The target was a death domain-containing protein from Haloarculaceae, possibly a single domain of a larger chain.

Target sequence: MDPLTPFDDDLIEQAAAEAGLDAVTLRERLVDHHDHAATTPGIDELVMEWRRFLPYEPLVERTADAYLLAVESSIWTEFGQQLSLSDTELRAIKSVHDAQARRVVDGSNFDGYDAMVLRR

Starting binder sequence: MSERERRLEYLLRTAGLNRAVAISWLEAFERVGIDDEELIERAREAVEKFEEVKERLREALAQ

Here is the predicted structure of the unmutated complex.
């Protein structure tokens, strides 16, 4: 299963253009984030752990292809640090996740949080 | 990569995500308007402890 299955190609292209990044590079960074989550220790396990330990319900929606999560910016910042992303790369990745999540559910579900989309 | 290095990298990543969860609690306290200074300080201590653990694990990986 392609780790980018949950994302529409046009959203990736738009985010790359807006950030001044090559779209191939942005796709690679999106895969890097997914693979990182999938090995720490796995997507299902990470979602279950966040649902248990975060002080709110992070799981906004479960689709056939993805978990849609509401996370504090500190979680995204930590992924950025662990993956050694530039600020530009991190913002671009976050914008793809946000845009995709808002295509699936009403954006009010993410008020005060950042969206994260993890392939299931 | 050696098994030792793989295990240290896993611990470092886990400590980093635990630190991020601890920060999420501070954010939650702010949203609610908590003014209990002792409770806030305990949460800050948790963040600092995970940051220290991360630093020590980075040092261990560099060896």
């Amino acid at each position: 299963m392609d780790p980018l299955t949950p994302f529409d190609d046009d959203l990736i292209e738009q985010a790359a253009a807006e950030a001044g990044l090559d779209a191939v590079t942005l796709r690679e960074r999106l895969v890097d984030h997914h693979d990182h989550a999938a090995t720490t220790p796995g997507i299902d396990e990470l979602v279950m752990e966040w649902r248990r330990f975060l002080p709110y319900e992070p799981l906004v929606e479960r689709t056939a292809d993805a978990y849609l999560l509401a996370v504090e910016s500190s979680i995204w910042t930590e992924f950025g640090q662990q993956l050694s992303l530039s600020d530009t790369e991190l913002r671009a990745i976050k914008s793809v996740h946000d845009a995709q999540a808002r295509r699936v559910v009403d954006g009010s579900n993410f008020d005060g949080y950042d969206a994260m989309v993890l392939r299931r | 990569m050696s098994e030792r290095e793989r295990r240290l990298e896993y611990l470092l990543r886990t400590a980093g995500l635990n630190r991020a969860v601890a920060i999420s609690w501070l954010e939650a306290f702010e949203r609610v308007g908590i003014d209990d200074e002792e409770l806030i300080e305990r949460a800050r201590e948790a963040v600092e402890k995970f940051e220290e653990v991360k630093e020590r694990l980075r040092e261990a990986l560099a060896q």

All structures and binding effects described here were computed, and none was measured.

## Design 1: Trp25→Tyr

Trp25→Tyr left the binder's predicted hold on the target looser than that of the parent sequence, the best design so far, which here was the starting binder. Trp25, in the binder's first helix, had hydrogen-bonded to the backbone of target Phe53 and rested against Pro55. The tyrosine variant could not be placed reliably, so its contacts were unknown. Tryptophan was kept.

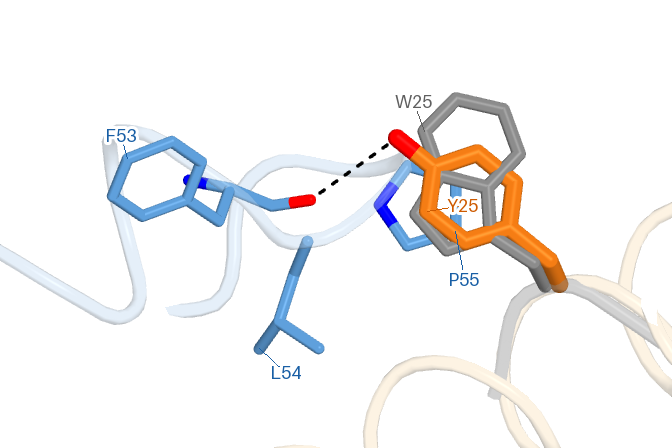
Trp25→Tyr beside target Phe53, Leu54 and Pro55, with the old side chain in gray, the new one in orange and target residues in blue. Each close-up shows one of several predicted models, with close polar atoms joined by dashes; some don't hold up in repeat predictions, and the text doesn't count them.

## Design 2: Ser24→Ala

The Ser24→Ala variant was predicted to be a stronger binder than the parent sequence. Both side chains lay against Glu72, in a target loop, so the contacts did not explain the gain. Serine had made no hydrogen bond to the target, and alanine may have helped by dropping an unneeded hydroxyl and favoring the helix. The mutation was carried forward.

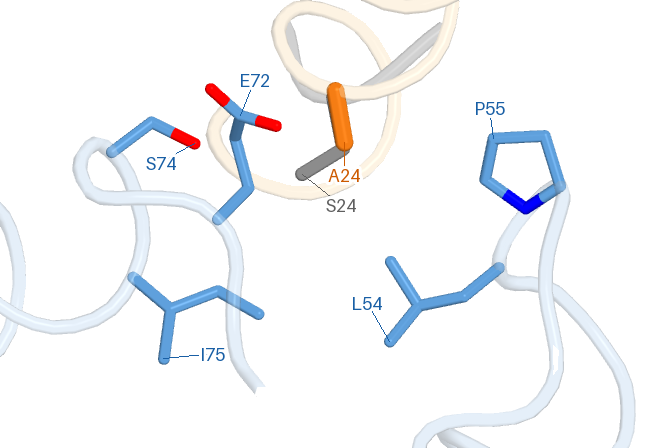
Ser24→Ala near target Leu54, Pro55, Glu72, Ser74 and Ile75.

## Design 3: Trp25→Phe

With Trp25→Phe, computed affinity sank far below that of the parent sequence. Tryptophan had touched target Leu54 and Pro55 while hydrogen-bonding to the Phe53 backbone, and the variant had no dependable bound arrangement. Phenylalanine is smaller and has no side-chain hydrogen-bond donor, which may explain why it fared worse than tyrosine had. Tryptophan stayed.

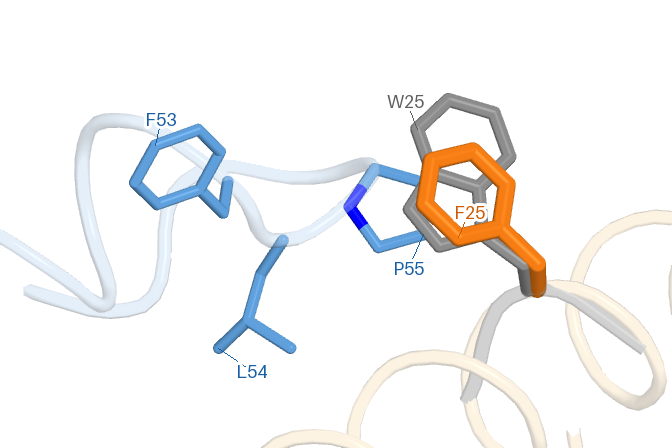
Trp25→Phe beside target Phe53, Leu54 and Pro55.

## Design 4: Ala20→Gly

What Ala20→Gly did was reduce predicted binding sharply. Binder Ala20 had nestled against Ser74 and Ile75 on a target helix, with a backbone hydrogen bond to Ser74. The variant's position on the target was uncertain. Glycine removes the methyl group and makes a helix more flexible, and either effect could have undermined this close fit. Alanine was retained.

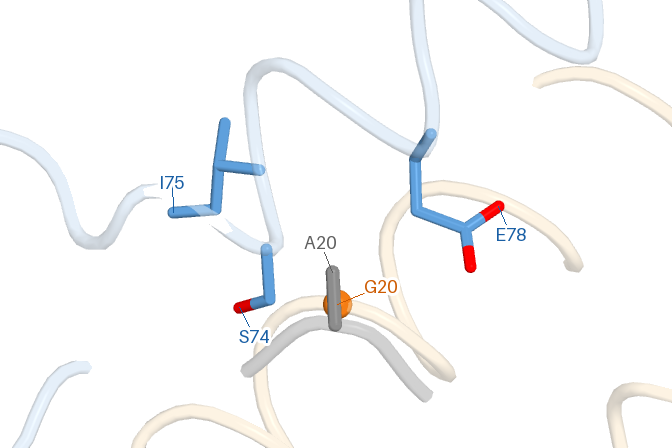
Ala20→Gly facing target Ser74, Ile75 and Glu78.

## Design 5: Val21→Arg

Val21→Arg made the modelled grip on the target much looser than the parent sequence's. Valine had met target Phe53 and Leu54, a hydrophobic patch where a helix gives way to a loop. No trustworthy complex emerged with arginine, whose long, charged side chain presumably suited that nonpolar surface poorly. The mutation was dropped.

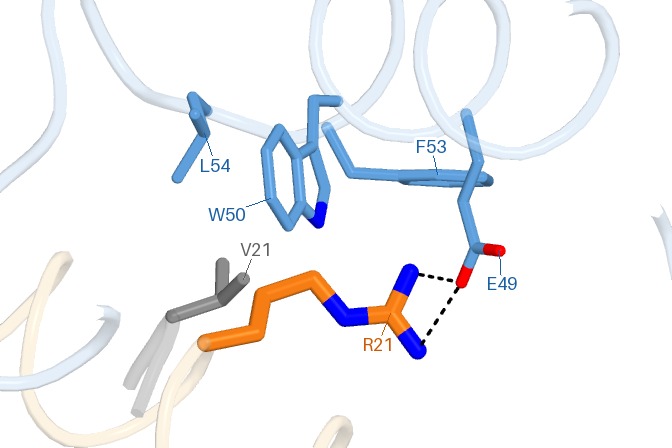
Val21→Arg among target Glu49, Trp50, Phe53 and Leu54.

## Design 6: Ala24→Arg

Built from the parent sequence, the Ala24→Arg variant was by far the weaker binder in the prediction. Alanine had sat against target Glu72, so a salt bridge might have seemed within reach, but the variant found no convincing placement. The likely lesson was that an opposite charge nearby is of little use without room for the side chain. Alanine remained.

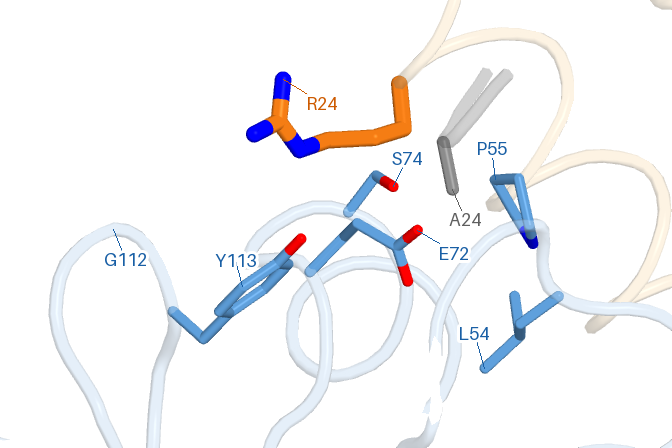
Ala24→Arg near target Leu54, Pro55, Glu72 and Tyr113.

## Design 7: Thr14→Arg

The Thr14→Arg variant's predicted affinity rose far above that of the parent sequence. Threonine, in the binder's first helix, had only grazed target Thr40. Arginine lay along the loop at Thr40 and Pro41, hydrogen-bonded to the Thr40 backbone and formed a salt bridge with target Glu49. Neighboring binder Arg13 also gained contact with Thr40.

Arginine's length and positive, hydrogen-bonding tip apparently let an underused position reach both a backbone partner and an acidic side chain. This variant became the parent sequence.

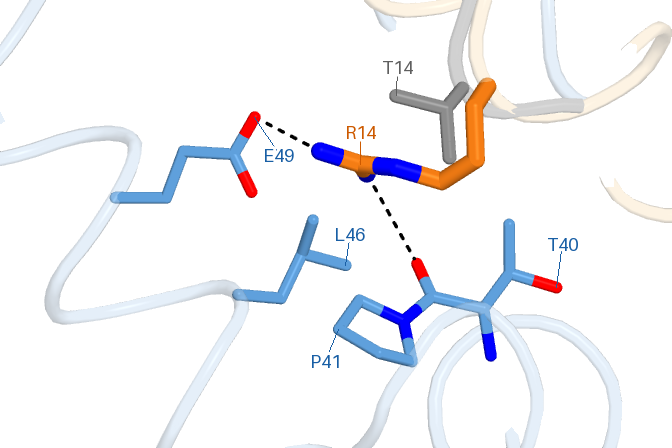
Thr14→Arg with target Thr40, Pro41, Leu46 and Glu49.

## Design 8: Trp25→Tyr

On the parent sequence that now carried Ala24 and Arg14, Trp25→Tyr reduced predicted binding. Tyrosine preserved the hydrogen bond to the target's Phe53 backbone and touched both Phe53 and Pro55, although binder Arg13 lost its contact with Thr40. Keeping the hydrogen bond was evidently not enough, and the broader indole ring may simply have fitted better. Tryptophan was kept again.

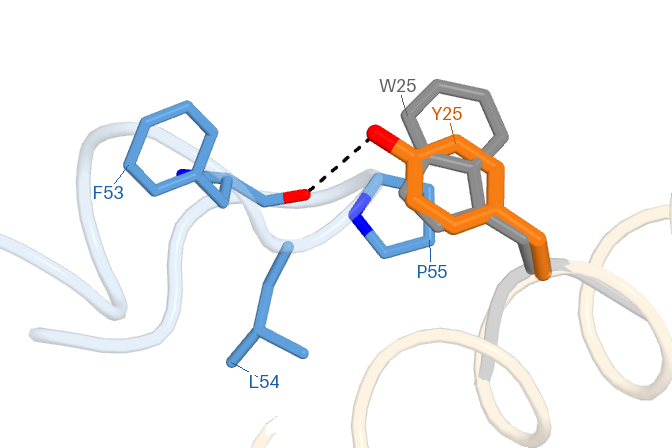
Trp25→Tyr next to target Phe53, Leu54 and Pro55.

## Design 9: Gly16→Asn

Gly16→Asn left the computed hold on the target far looser than the parent sequence's. Binder Gly16 had only brushed Glu78 and Gln82 on a target helix, and the asparagine variant could not be positioned with any assurance. Glycine's slight contact may have concealed its real role, which was to let the helices approach closely. It stayed in place.

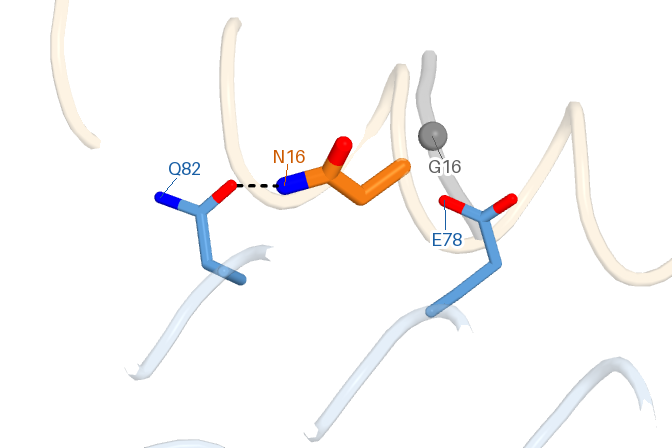
Gly16→Asn opposite target Glu78 and Gln82.

## Design 10: Ala24→Val

The Ala24→Val variant was predicted to bind much more weakly than the parent sequence. Valine kept the contact with target Glu72 and added Leu54 and Pro55, while binder Leu17 picked up Thr40. However, binder Arg14 and Arg31 lost their hydrogen bonds to the backbones of target Thr40 and Gly112, and binder Glu27 no longer rested on Glu72.

The branched side chain seemed to have shifted the whole helix, trading local contacts for distant losses. As with arginine, extra bulk was the likely problem, and alanine was retained.

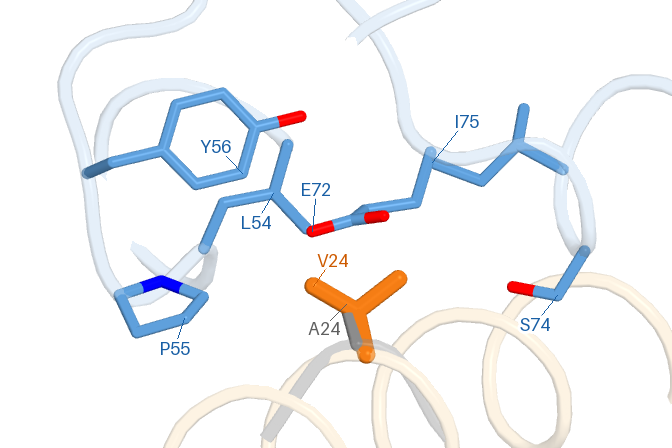
Ala24→Val amid target Leu54, Pro55, Tyr56, Glu72 and Ile75.

## Design 11: Gly16→Lys

With Gly16→Lys, modelled affinity fell well below that of the parent sequence. Lysine pressed against target Glu78 and Gln82, which glycine had scarcely reached, but formed no salt bridge. Binder Ala20 gained contact with Glu78, and binder Glu27 hydrogen-bonded to target Ser73.

In exchange, binder Lys54 lost its salt bridge to Glu78, and Arg13 lost its contact with target Thr40, as did the hydrogen bond from Arg14. Together with the asparagine result, this suggested that an added side chain crowded the site. Glycine was kept.

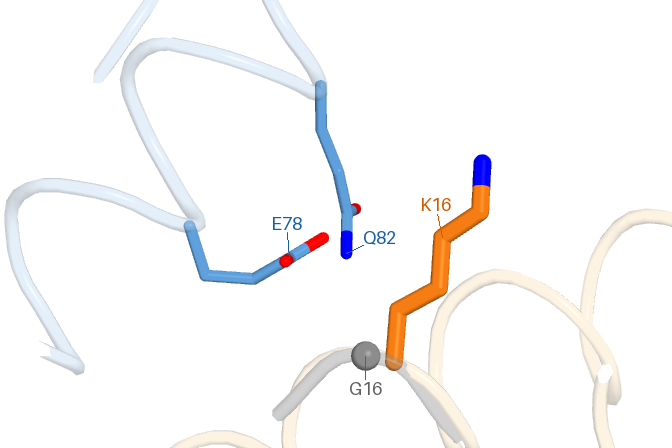
Gly16→Lys opposite target Glu78 and Gln82.

## Design 12: Glu27→Lys

The effect of Glu27→Lys was a steep drop in predicted binding. Binder Glu27 had lain against target Glu72, so reversing its charge might have been expected to relieve repulsion, yet the variant had no reliable bound position. The contacts did not explain this. One possibility was that Glu27 helped steady binder Arg31, a helical turn away, which formed a salt bridge with Glu72. Glutamate remained.

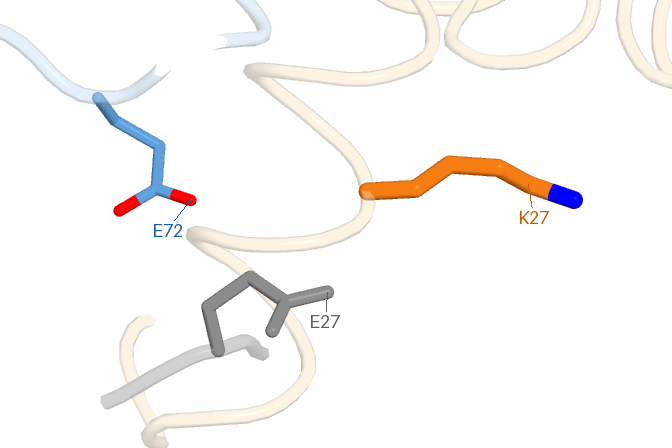
Glu27→Lys near target Glu72, with the variant laid onto the parent sequence's pose.

## Design 13: Arg13→Gln

Arg13→Gln greatly loosened the predicted hold relative to the parent sequence. Arginine had touched target His36, Thr40 and Gln82, hydrogen-bonding to Thr39 and Thr40 and, through the backbone, to Gln82. Glutamine preserved much of this but lost the bond to Thr39 and the close fit against Thr40.

Binder Arg14 also lost its hydrogen bond to the Thr40 backbone, and Leu17 its contact with target Glu78. The longer arginine probably helped seat its neighbors, and it was retained.

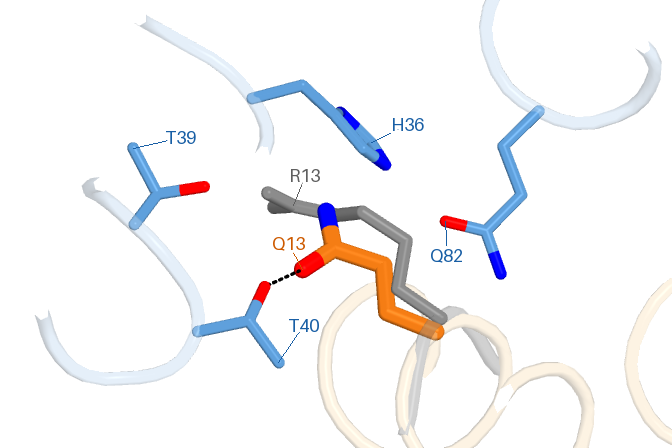
Arg13→Gln with target His36, Thr39, Thr40 and Gln82.

## Design 14: Glu45→Asp

The Glu45→Asp variant was computed to be a stronger binder than the parent sequence. This position lay in the binder's second helix, and neither side chain made lasting contact with the target. The mutation shortened the side chain while keeping its charge, and nothing at the interface explained the gain. It was carried forward.

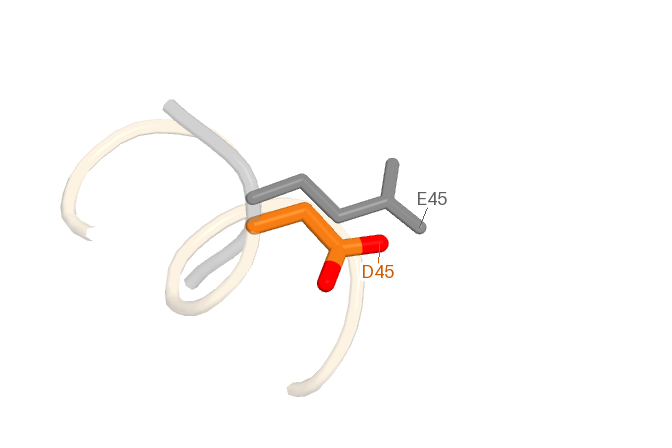
Glu45→Asp, with no target residue close enough to be drawn.

## Design 15: Leu17→Ile

The Leu17→Ile variant's predicted affinity dropped far below that of the parent sequence. Binder Leu17 had rested on target Glu78 and Phe79, whereas isoleucine touched Thr40 and Trp50 instead. The two residues have the same size but branch at different points, so shape appeared to matter beyond hydrophobicity alone. Leucine stayed.

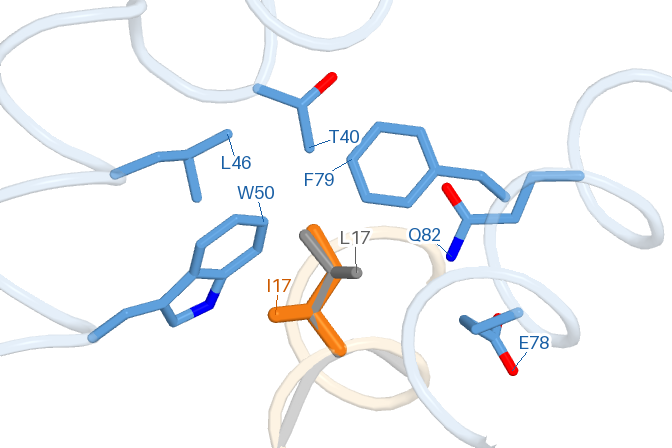
Leu17→Ile among target Thr40, Trp50, Glu78 and Phe79.

## Design 16: Tyr10→Lys

What Tyr10→Lys did was cut predicted binding severely. Binder Tyr10 had lain against Pro41 in a target loop, and the lysine variant gave no credible bound arrangement. Aromatic rings pair well with proline, and a flexible, charged chain probably could not replace that flat surface. Tyrosine was kept.

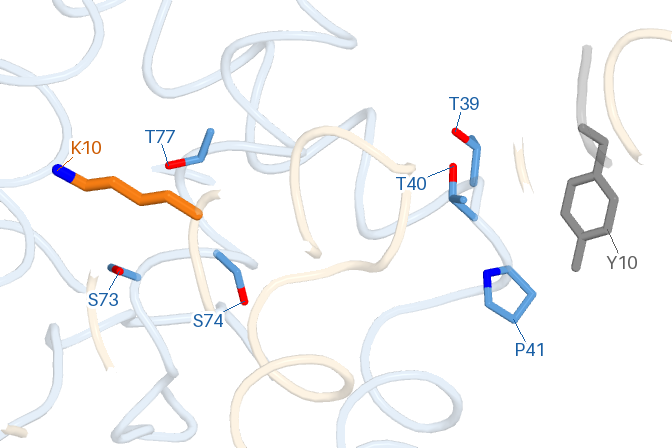
Tyr10→Lys with target Thr39, Thr40 and Pro41, the variant laid onto the parent sequence's pose.

## Design 17: Leu17→Trp

Leu17→Trp left the modelled hold on the target much looser than the parent sequence's. Tryptophan kept leucine's contacts with target Glu78 and Phe79, added Leu46 and Gln82, and hydrogen-bonded to the Thr40 backbone. Binder Arg14, however, lost both its hydrogen bond to Thr40 and its contact with that residue. The large ring seemed to have displaced a valuable neighbor, so, like isoleucine, it fitted less well than leucine. The mutation was discarded.

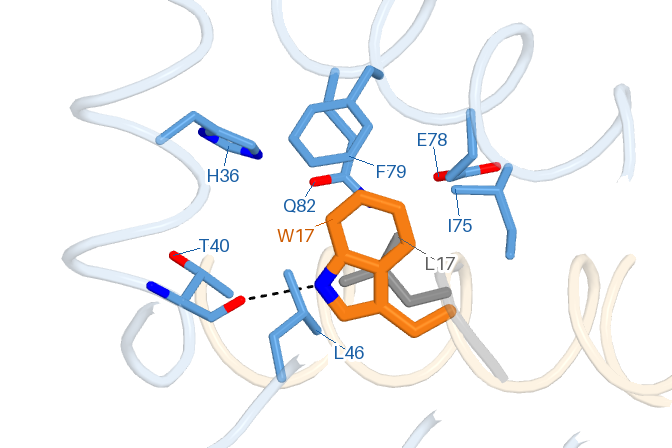
Leu17→Trp among target Thr40, Leu46, Glu78, Phe79 and Gln82.

## What the predictions favored

The best design overall was design 14, which carried Thr14→Arg + Ser24→Ala + Glu45→Asp. It was predicted to bind far more strongly than the starting binder, and its interface was modelled with confidence.

Final binder sequence: MSERERRLEYLLRRAGLNRAVAIAWLEAFERVGIDDEELIERARDAVEKFEEVKERLREALAQ

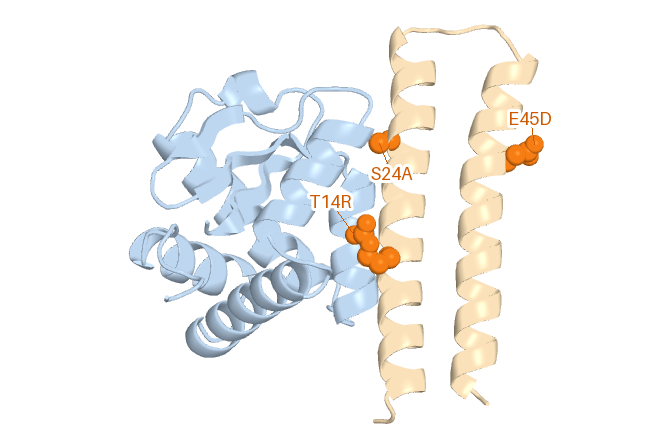
The final complex, with the target in pale blue, the binder in pale orange and side chains that differ from the start as orange spheres.

The predictions favored a binder whose first helix carried nearly the whole interface. At one end, they favored aromatic Tyr10 against target Pro41, long Arg13 across His36, Thr40 and Gln82, and Arg14 linking the Thr40 backbone to Glu49. Further along, they preferred hydrophobic side chains of particular shapes: Leu17 on target Glu78 and Phe79, Val21 on Phe53 and Leu54, and Trp25 on Leu54 and Pro55 with its hydrogen bond to the Phe53 backbone.

Between these, the binder did best with small residues: Gly16, Ala20 against target Ser74 and Ile75, and Ala24 against Glu72. Binder Glu27 was preferred over lysine despite the like charge nearby. The salt bridges from binder Arg31 to target Glu72 and from binder Lys54 to target Glu78 persisted, though neither binder residue was mutated.

The predictions argued against adding bulk at binder positions 16 and 24, removing the methyl at 20, reshaping Leu17, shortening Arg13, shrinking Trp25, or placing a positive charge at 10, 21 or 27. Above all, they disfavored new local contacts that came at the cost of the interactions between the binder's arginines and the target's Thr40 loop.